# Recognition of a UPF0102 protein by a nanobody

The target was the UPF0102 protein ENK89_03420 from Desulfobulbaceae.

Target sequence: MESTTTIGRQGEDLAVDWLRAHGYTIVARNYRRRFGEVDVIAHQGEYLVFVEVKTRSSGRFGSPFDAVTLRKQQQLSRIAKDYLVRNKKMDTPCRFDVLSIILAEDRPPTVDIIVNAFEYID

Starting nanobody, numbered sequentially along the chain: QVQLVESGGGLVQAGGSLRLSCAASGSISSILFMGWYRQAPGKQRDFLAVIFRFGGTYYADSVKGRFTISRDNAKNTAYLQMNSLKVEDTAVYYCAATLVGEPNTYYWGQGTQVTVSS

This is the structural model for those sequences.
Amino acid sequence: MESTTTIGRQGEDLAVDWLRAHGYTIVARNYRRRFGEVDVIAHQGEYLVFVEVKTRSSGRFGSPFDAVTLRKQQQLSRIAKDYLVRNKKMDTPCRFDVLSIILAEDRPPTVDIIVNAFEYID
Amino acid sequence: QVQLVESGGGLVQAGGSLRLSCAASGSISSILFMGWYRQAPGKQRDFLAVIFRFGGTYYADSVKGRFTISRDNAKNTAYLQMNSLKVEDTAVYYCAATLVGEPNTYYWGQGTQVTVSS
């Protein structure tokens, strides 16, 4: 059981480092509310960005960019609204990014991103 | 092009230490990740350690606590401090790197031999 939790934590640490290297400023990690959670909240330019991090080991089946479910999109949208209201940032443009990480045993990690991966769901 | 040159390999007694260096040169903007890998004869290349641009690290379980990766971003150089070496650590050690802006391009060194004698 350790490997799944360890991979997720390693992926999140890598994601934060990657985001910083690519012009994001980290605001929060593991932001949790009673109705859901988001992996990373960051600024990039004028945007407040809500980032979903997906991590897997190489040699596993499945796509690193498996679609974010409608339920997760709704959860992230609700968290974004809650965050904007609570922090009085309703005029701040926001978006949702999905960061995909593959941890390989024979080469450096692969990181890809989908910027603005889905639209806010009212 | 980016070139990686490993140094610091050699012959060492079990229980001893070595420090490997990997210097990157060429047309580079910024090193994103640097990592160390090894390959023994007849075996697949194994991950050992990776260091992220801002200092985060990730180690293989087999070397955790014995090996330490570090980097000097001004010199575009990564280091692998190897302590408490064992005969099973004998291998060719390879450095690898990726660049900011080139996330799916991997640069590899030619390798340096580490031989641990009992």

Every structure and outcome described here came from model predictions, not from experiments.

## Aromatic side chains of CDR2

Phe52Gln, compared with the starting nanobody as the reference, was predicted to reduce affinity sharply. The binder's Phe52, in CDR2, had rested against Leu14 and Asp17 on a target helix. With glutamine, no reliable binding arrangement emerged, suggesting that a flexible, polar amide was a poor substitute for a ring covering leucine.

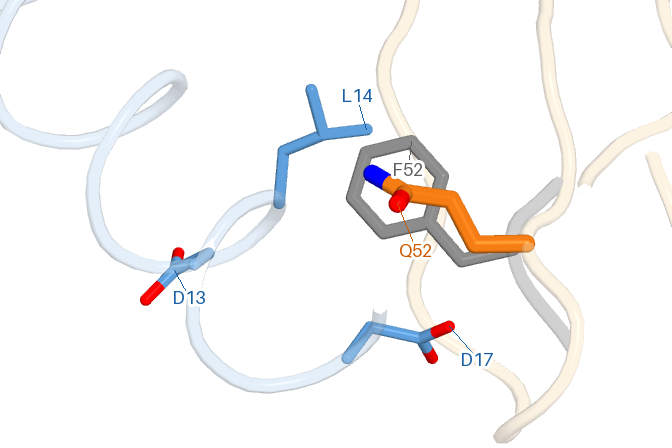
Phe52Gln overlaid on the reference pose near target Asp13, Leu14 and Asp17, with the old side chain gray, the new one orange and target residues blue. Here and below, any dashes link polar atoms that lie close in one sampled model; a bond that most other predictions lack is treated as absent in the text.

Introduced into the nanobody, Tyr58Leu/Tyr106Arg was a major setback for predicted binding. Tyr58 in CDR2 had lain against the target's Gln10, while Tyr106 in CDR3 had contacted target Arg107 and Pro108 and hydrogen-bonded to Thr110. The variant could not be placed with confidence. It lost two rings and may have brought a positive charge near Arg107, but these effects could not be separated.

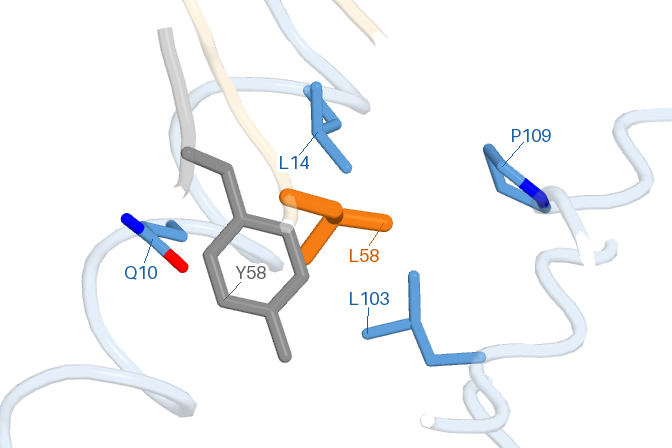
Tyr58Leu with target Gln10, Leu14, Leu103 and Pro109.

In the Tyr58Gly/Asn104Asp variant, modelled recognition was much poorer. Glycine removed the side chain that had met target Gln10. In CDR3, Asn104 had touched the target's Thr110 and hydrogen-bonded to Asp112, a carboxylate that an aspartate might repel. Either change could have accounted for the lack of a dependable pose.

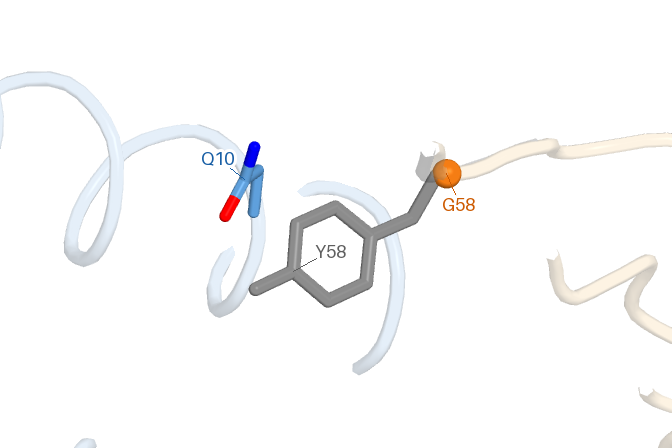
Tyr58Gly overlaid on the reference pose beside target Gln10.

With Phe52Ser/Ala96Lys, the nanobody was expected to bind far less readily, and its position on the target became uncertain. Serine offered little surface to replace the ring against target Leu14 and Asp17. Lysine added length and charge at the base of CDR3, where Ala96 had only grazed target Pro108. The result echoed Phe52Gln, although the lysine may have contributed.

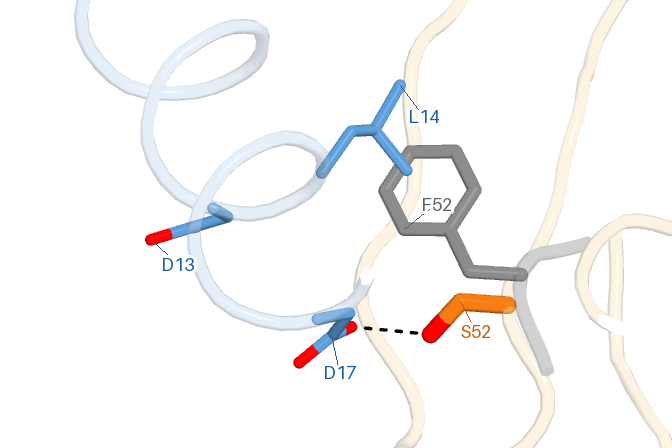
Phe52Ser with target Asp13, Leu14 and Asp17.

For Phe33Trp/Phe54Val, predicted binding deteriorated severely. Phe33 in CDR1 had leaned on the target's Pro109. Phe54 in CDR2 had spread over target Asp17, Arg20 and Ala21, with its backbone hydrogen-bonded to Asp17. No convincing complex was obtained, perhaps because tryptophan crowded the proline, or because the short, branched valine covered too little of the helix.

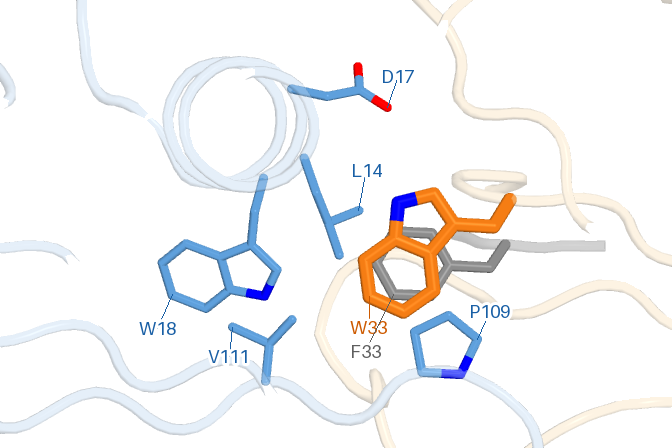
Phe33Trp with target Leu14, Asp17, Trp18, Pro109 and Val111.

Tyr58Gln was predicted to weaken affinity greatly. Glutamine could in principle hydrogen-bond to the target's Gln10, yet it gave no trustworthy pose. This single substitution showed that the position mattered in its own right and suggested that tyrosine's broad, flat surface was the useful feature.

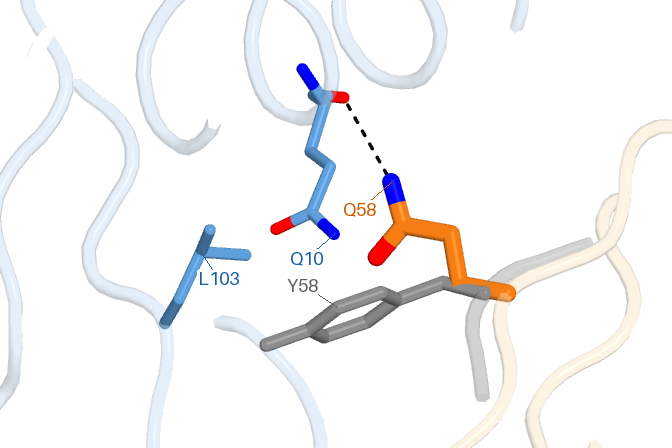
Tyr58Gln with target Gln10 and Leu103.

## CDR1 and the loops facing the target helix

Arg53Lys/Gly101Asn was an improvement for predicted binding and became the reference. In CDR2, Lys53 retained arginine's positive charge and its backbone hydrogen bond to target Asp17. In CDR3, Gly101 had brushed the target's His22, whereas Asn101 made no lasting contact. The neighbouring Val100, however, gained a hydrogen bond from its backbone to His22. A small adjustment of the loop may have helped, but neither substitution could be credited alone.

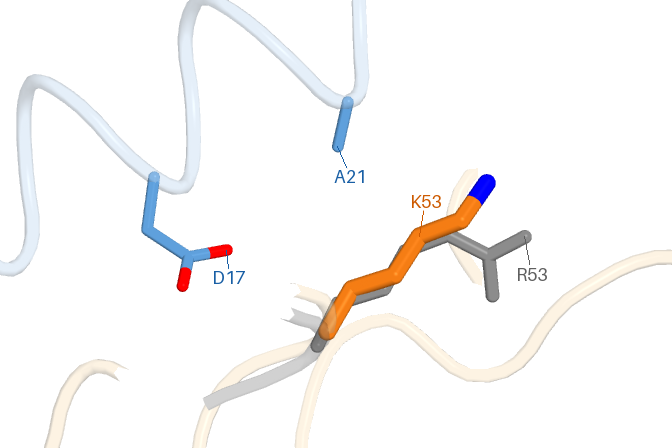
Arg53Lys with target Asp17 and Ala21.

In the Phe33Tyr/Phe54Asn variant, predicted recognition fell far below that of the new reference, and the binding arrangement was unresolved. Tyrosine added a hydroxyl to a ring that now contacted both Pro108 and Pro109 of the target. Asparagine put a small, polar group where Phe54 had covered target Asp17, Arg20 and Ala21. Both made a nonpolar side chain more polar, and either might have been costly.

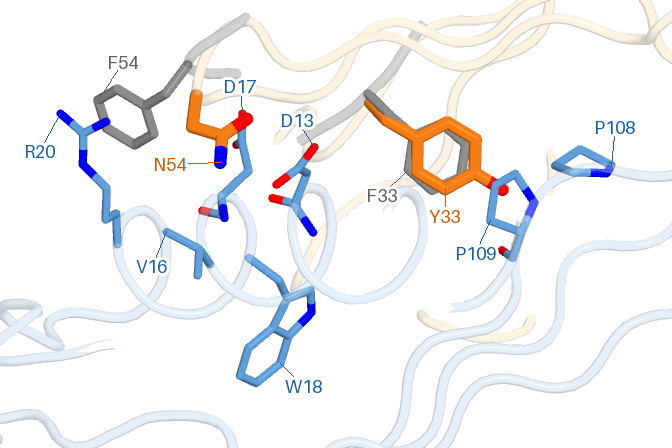
Phe33Tyr/Phe54Asn overlaid on the reference pose, with target residues including Asp17, Arg20, Pro108 and Pro109.

Carrying Leu32Met/Gly55Tyr, the nanobody was expected to bind about as before, and the reference was kept. Leu32 in CDR1 had nestled against target Trp18 and His22; methionine kept Trp18 but exchanged His22 for Asp17 and Ala21. Tyr55 in CDR2 preserved glycine's backbone hydrogen bond to Asp17 without adding contacts. The pair apparently substituted one hydrophobic fit for another while leaving the backbone interaction in place.

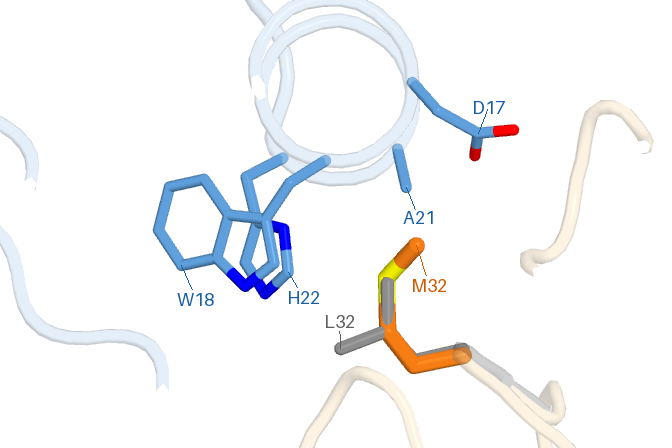
Leu32Met with target Asp17, Trp18, Ala21 and His22.

For Phe33Met, modelled binding improved, and this variant became the reference. Unlike phenylalanine on target Pro108 and Pro109, methionine had no persistent partner, and the surrounding interface shifted. The binder's framework Phe47 gained contact with target Asp106 but lost a backbone hydrogen bond to Glu105, while Lys53 reached target Ala21. Binder Tyr37 and Asn104 lost their packing against target Arg107 and Thr110, respectively, and binder Asp61 approached the like-charged Glu105. These mixed changes did not readily explain the gain, though a more flexible side chain may have let the nanobody settle differently.

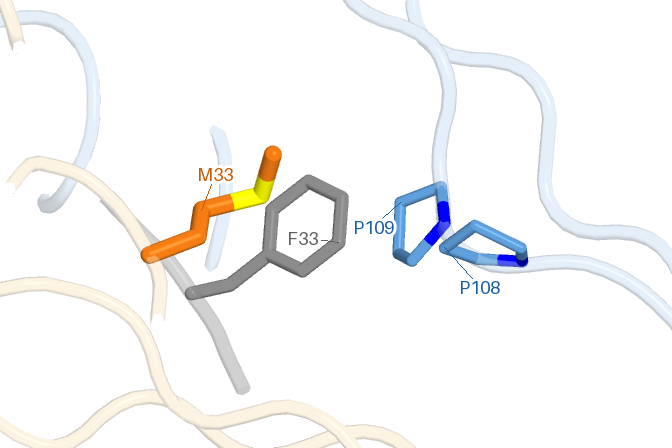
Phe33Met with target Pro108 and Pro109.

Lys53Arg/Phe54Lys was predicted to reduce affinity drastically, leaving no credible pose. Lys53 had touched target Ala21, and the backbones of both binder residues had bonded to Asp17. Arginine merely restored the starting residue, so suspicion fell mainly on Lys54, which replaced the ring with a positive charge near the target's Arg20. That substitution was not tested alone.

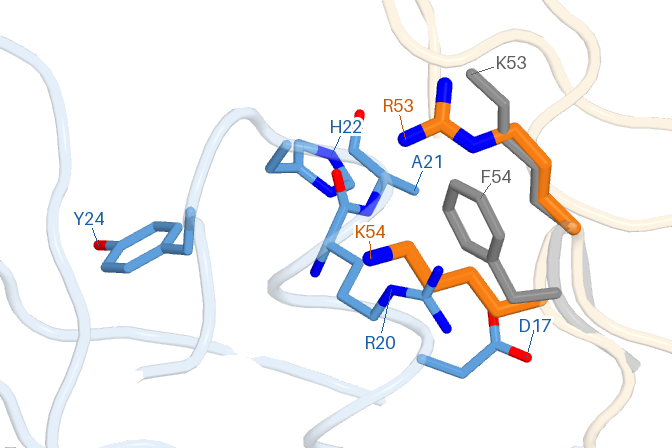
Lys53Arg/Phe54Lys overlaid on the reference pose near target Asp17, Arg20, Ala21, His22 and Tyr24.

## CDR3 and the CDR2 turn

Thr105Val was a neutral change for predicted binding and was not carried forward. This CDR3 position made no sustained contact with the target as either residue, so exchanging a hydroxyl for a methyl group presumably had little to act on.

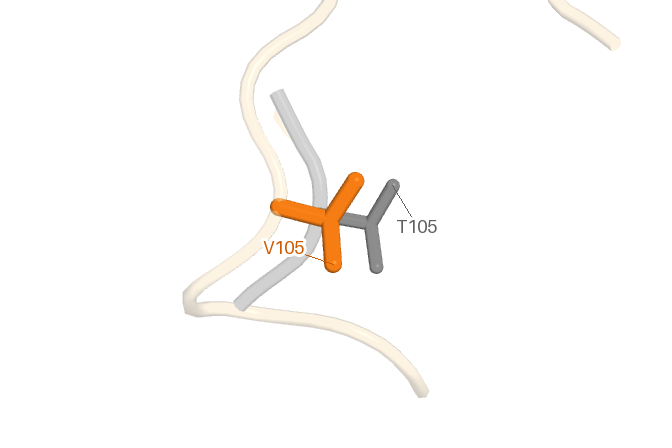
Thr105Val, with no target residue close enough to be drawn.

In the Gly56Ser/Thr98Val variant, modelled recognition was better, and both substitutions entered the reference. Gly56 in CDR2 had offered only a backbone hydrogen bond to target Asp17. Serine kept it, added side-chain hydrogen bonds to Asp17 and to the backbone of Asp13, and fitted against Leu14 and Asp17. Position 98 in CDR3 had no stable target contact before or after, while binder Val100 lost its contact with target Ala21 and its hydrogen bond to His22. A small hydroxyl group engaging the helix was the likelier source of the gain, although an indirect contribution from Val98 remained possible.

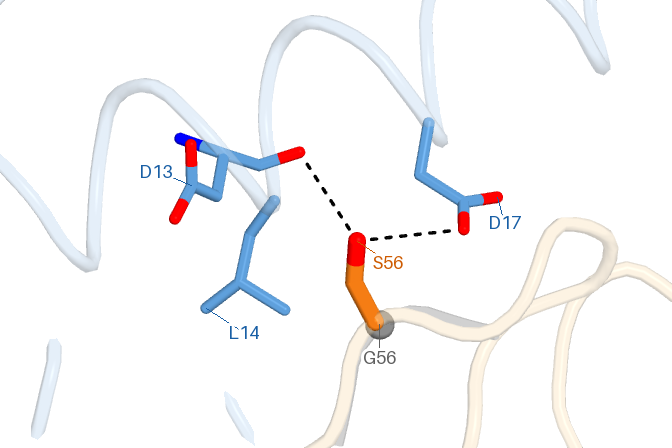
Gly56Ser with target Asp13, Leu14 and Asp17.

With Phe54Glu/Thr57His, the nanobody was expected to bind much less readily and had no well-defined pose. Glutamate removed the ring lying over target Asp17, Arg20 and Ala21, and any attraction to Arg20 may have been offset by repulsion from Asp17. Histidine also added bulk in CDR2 where Thr57 had only skimmed target Gln10 and Leu14, leaving the cause ambiguous.

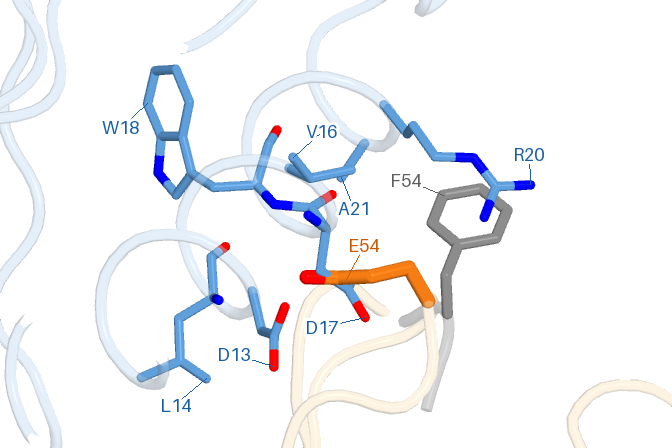
Phe54Glu overlaid on the reference pose, with target residues including Asp17, Arg20 and Ala21.

## The nonpolar surface around Leu14, Trp18 and Pro109

For Tyr58Trp, predicted binding persisted essentially unchanged, and tyrosine was retained. In this reference, Tyr58 bridged the target's helix at Gln10 and Leu14 and a second segment at Leu103, Ala104 and Pro109, also hydrogen-bonding to the Ala104 backbone. Tryptophan kept all of these except Leu14, and binder Val100 regained target Ala21. Set beside the earlier leucine, glycine and glutamine variants, this suggested a preference for a large aromatic side chain able to donate a hydrogen bond.

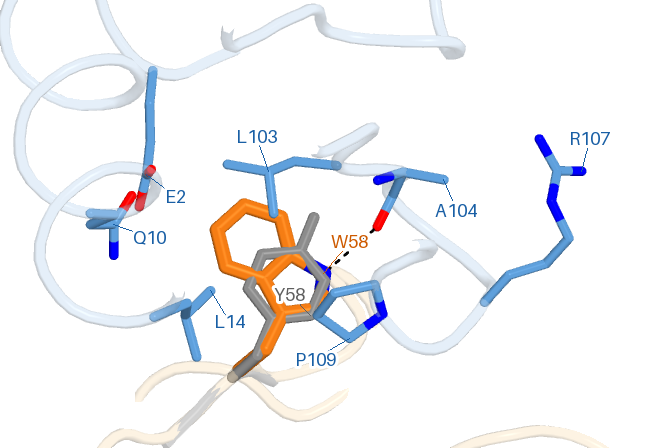
Tyr58Trp with target residues including Gln10, Leu14, Leu103, Ala104 and Pro109.

Leu32Lys/Thr57Ser was predicted to lower affinity substantially. Where leucine had fitted against target Trp18 and His22, lysine made only glancing contact with Trp18, Ala21 and His22. Ser57 kept threonine's faint contact with target Gln10 but not that with Leu14, and binder Phe52 lost its contact with Trp18. Since methionine had been tolerated at position 32, a charge beside this aromatic patch was the more plausible cause, though serine could not be excluded.

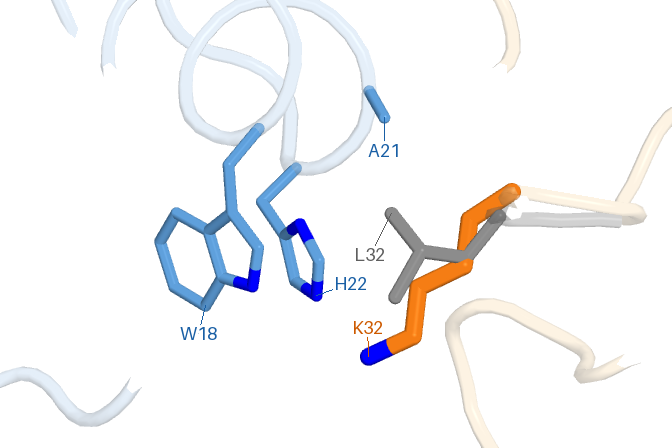
Leu32Lys with target Trp18, Ala21 and His22.

Phe52Arg was a severe setback for predicted binding. Phe52 by then sat among the target's Leu14, Asp17, Trp18 and Pro109. Arginine might have paired with Asp17, but no reliable complex resulted. As with glutamine and serine, a polar side chain seemed ill suited to this largely nonpolar site.

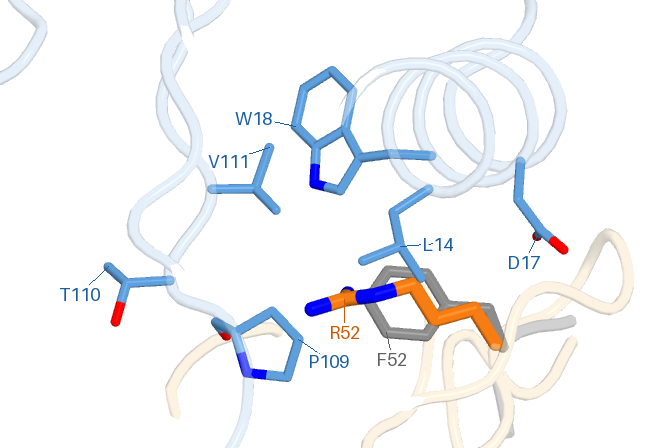
Phe52Arg overlaid on the reference pose, with target residues including Leu14, Asp17, Trp18 and Pro109.

## What the target wanted from a binder

The best design carried Phe33Met/Arg53Lys/Gly56Ser/Thr98Val/Gly101Asn. It was predicted to bind far better than the starting nanobody, with a confidently modelled interface.

Its sequence: QVQLVESGGGLVQAGGSLRLSCAASGSISSILMMGWYRQAPGKQRDFLAVIFKFGSTYYADSVKGRFTISRDNAKNTAYLQMNSLKVEDTAVYYCAAVLVNEPNTYYWGQGTQVTVSS

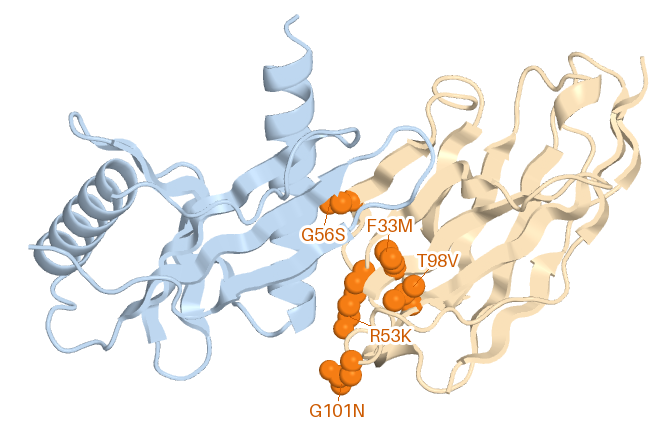
The final complex, with the target pale blue, the nanobody pale orange and the side chains that differ from the start shown as orange spheres.

The predictions favored an interface carried by CDR2. They called for phenylalanine at binder position 52, against target Leu14, Trp18 and Pro109, and tyrosine or tryptophan at 58, spanning Gln10 and the Leu103 region. They also favored keeping Phe54 over Arg20 and Ala21, although it was only ever replaced together with another residue. Between these rings, the backbone of binder residues 53 to 56 hydrogen-bonded to target Asp17, reinforced by the small hydroxyl side chain of Ser56.

In CDR1, the predictions favored leucine or methionine at position 32, beside target Trp18, and methionine over phenylalanine at 33. Binder Phe47, Val50 and Asp61 met the target loop from Glu105 to Pro109, while Val100 touched His22. The changes to avoid were polar or charged replacements at 52, nonaromatic ones at 58 and, less certainly, loss of the ring at 54 or a charge at 32. Even near the acidic Asp17, the predictions preferred aromatic packing and neutral hydrogen-bond donors to an added positive charge.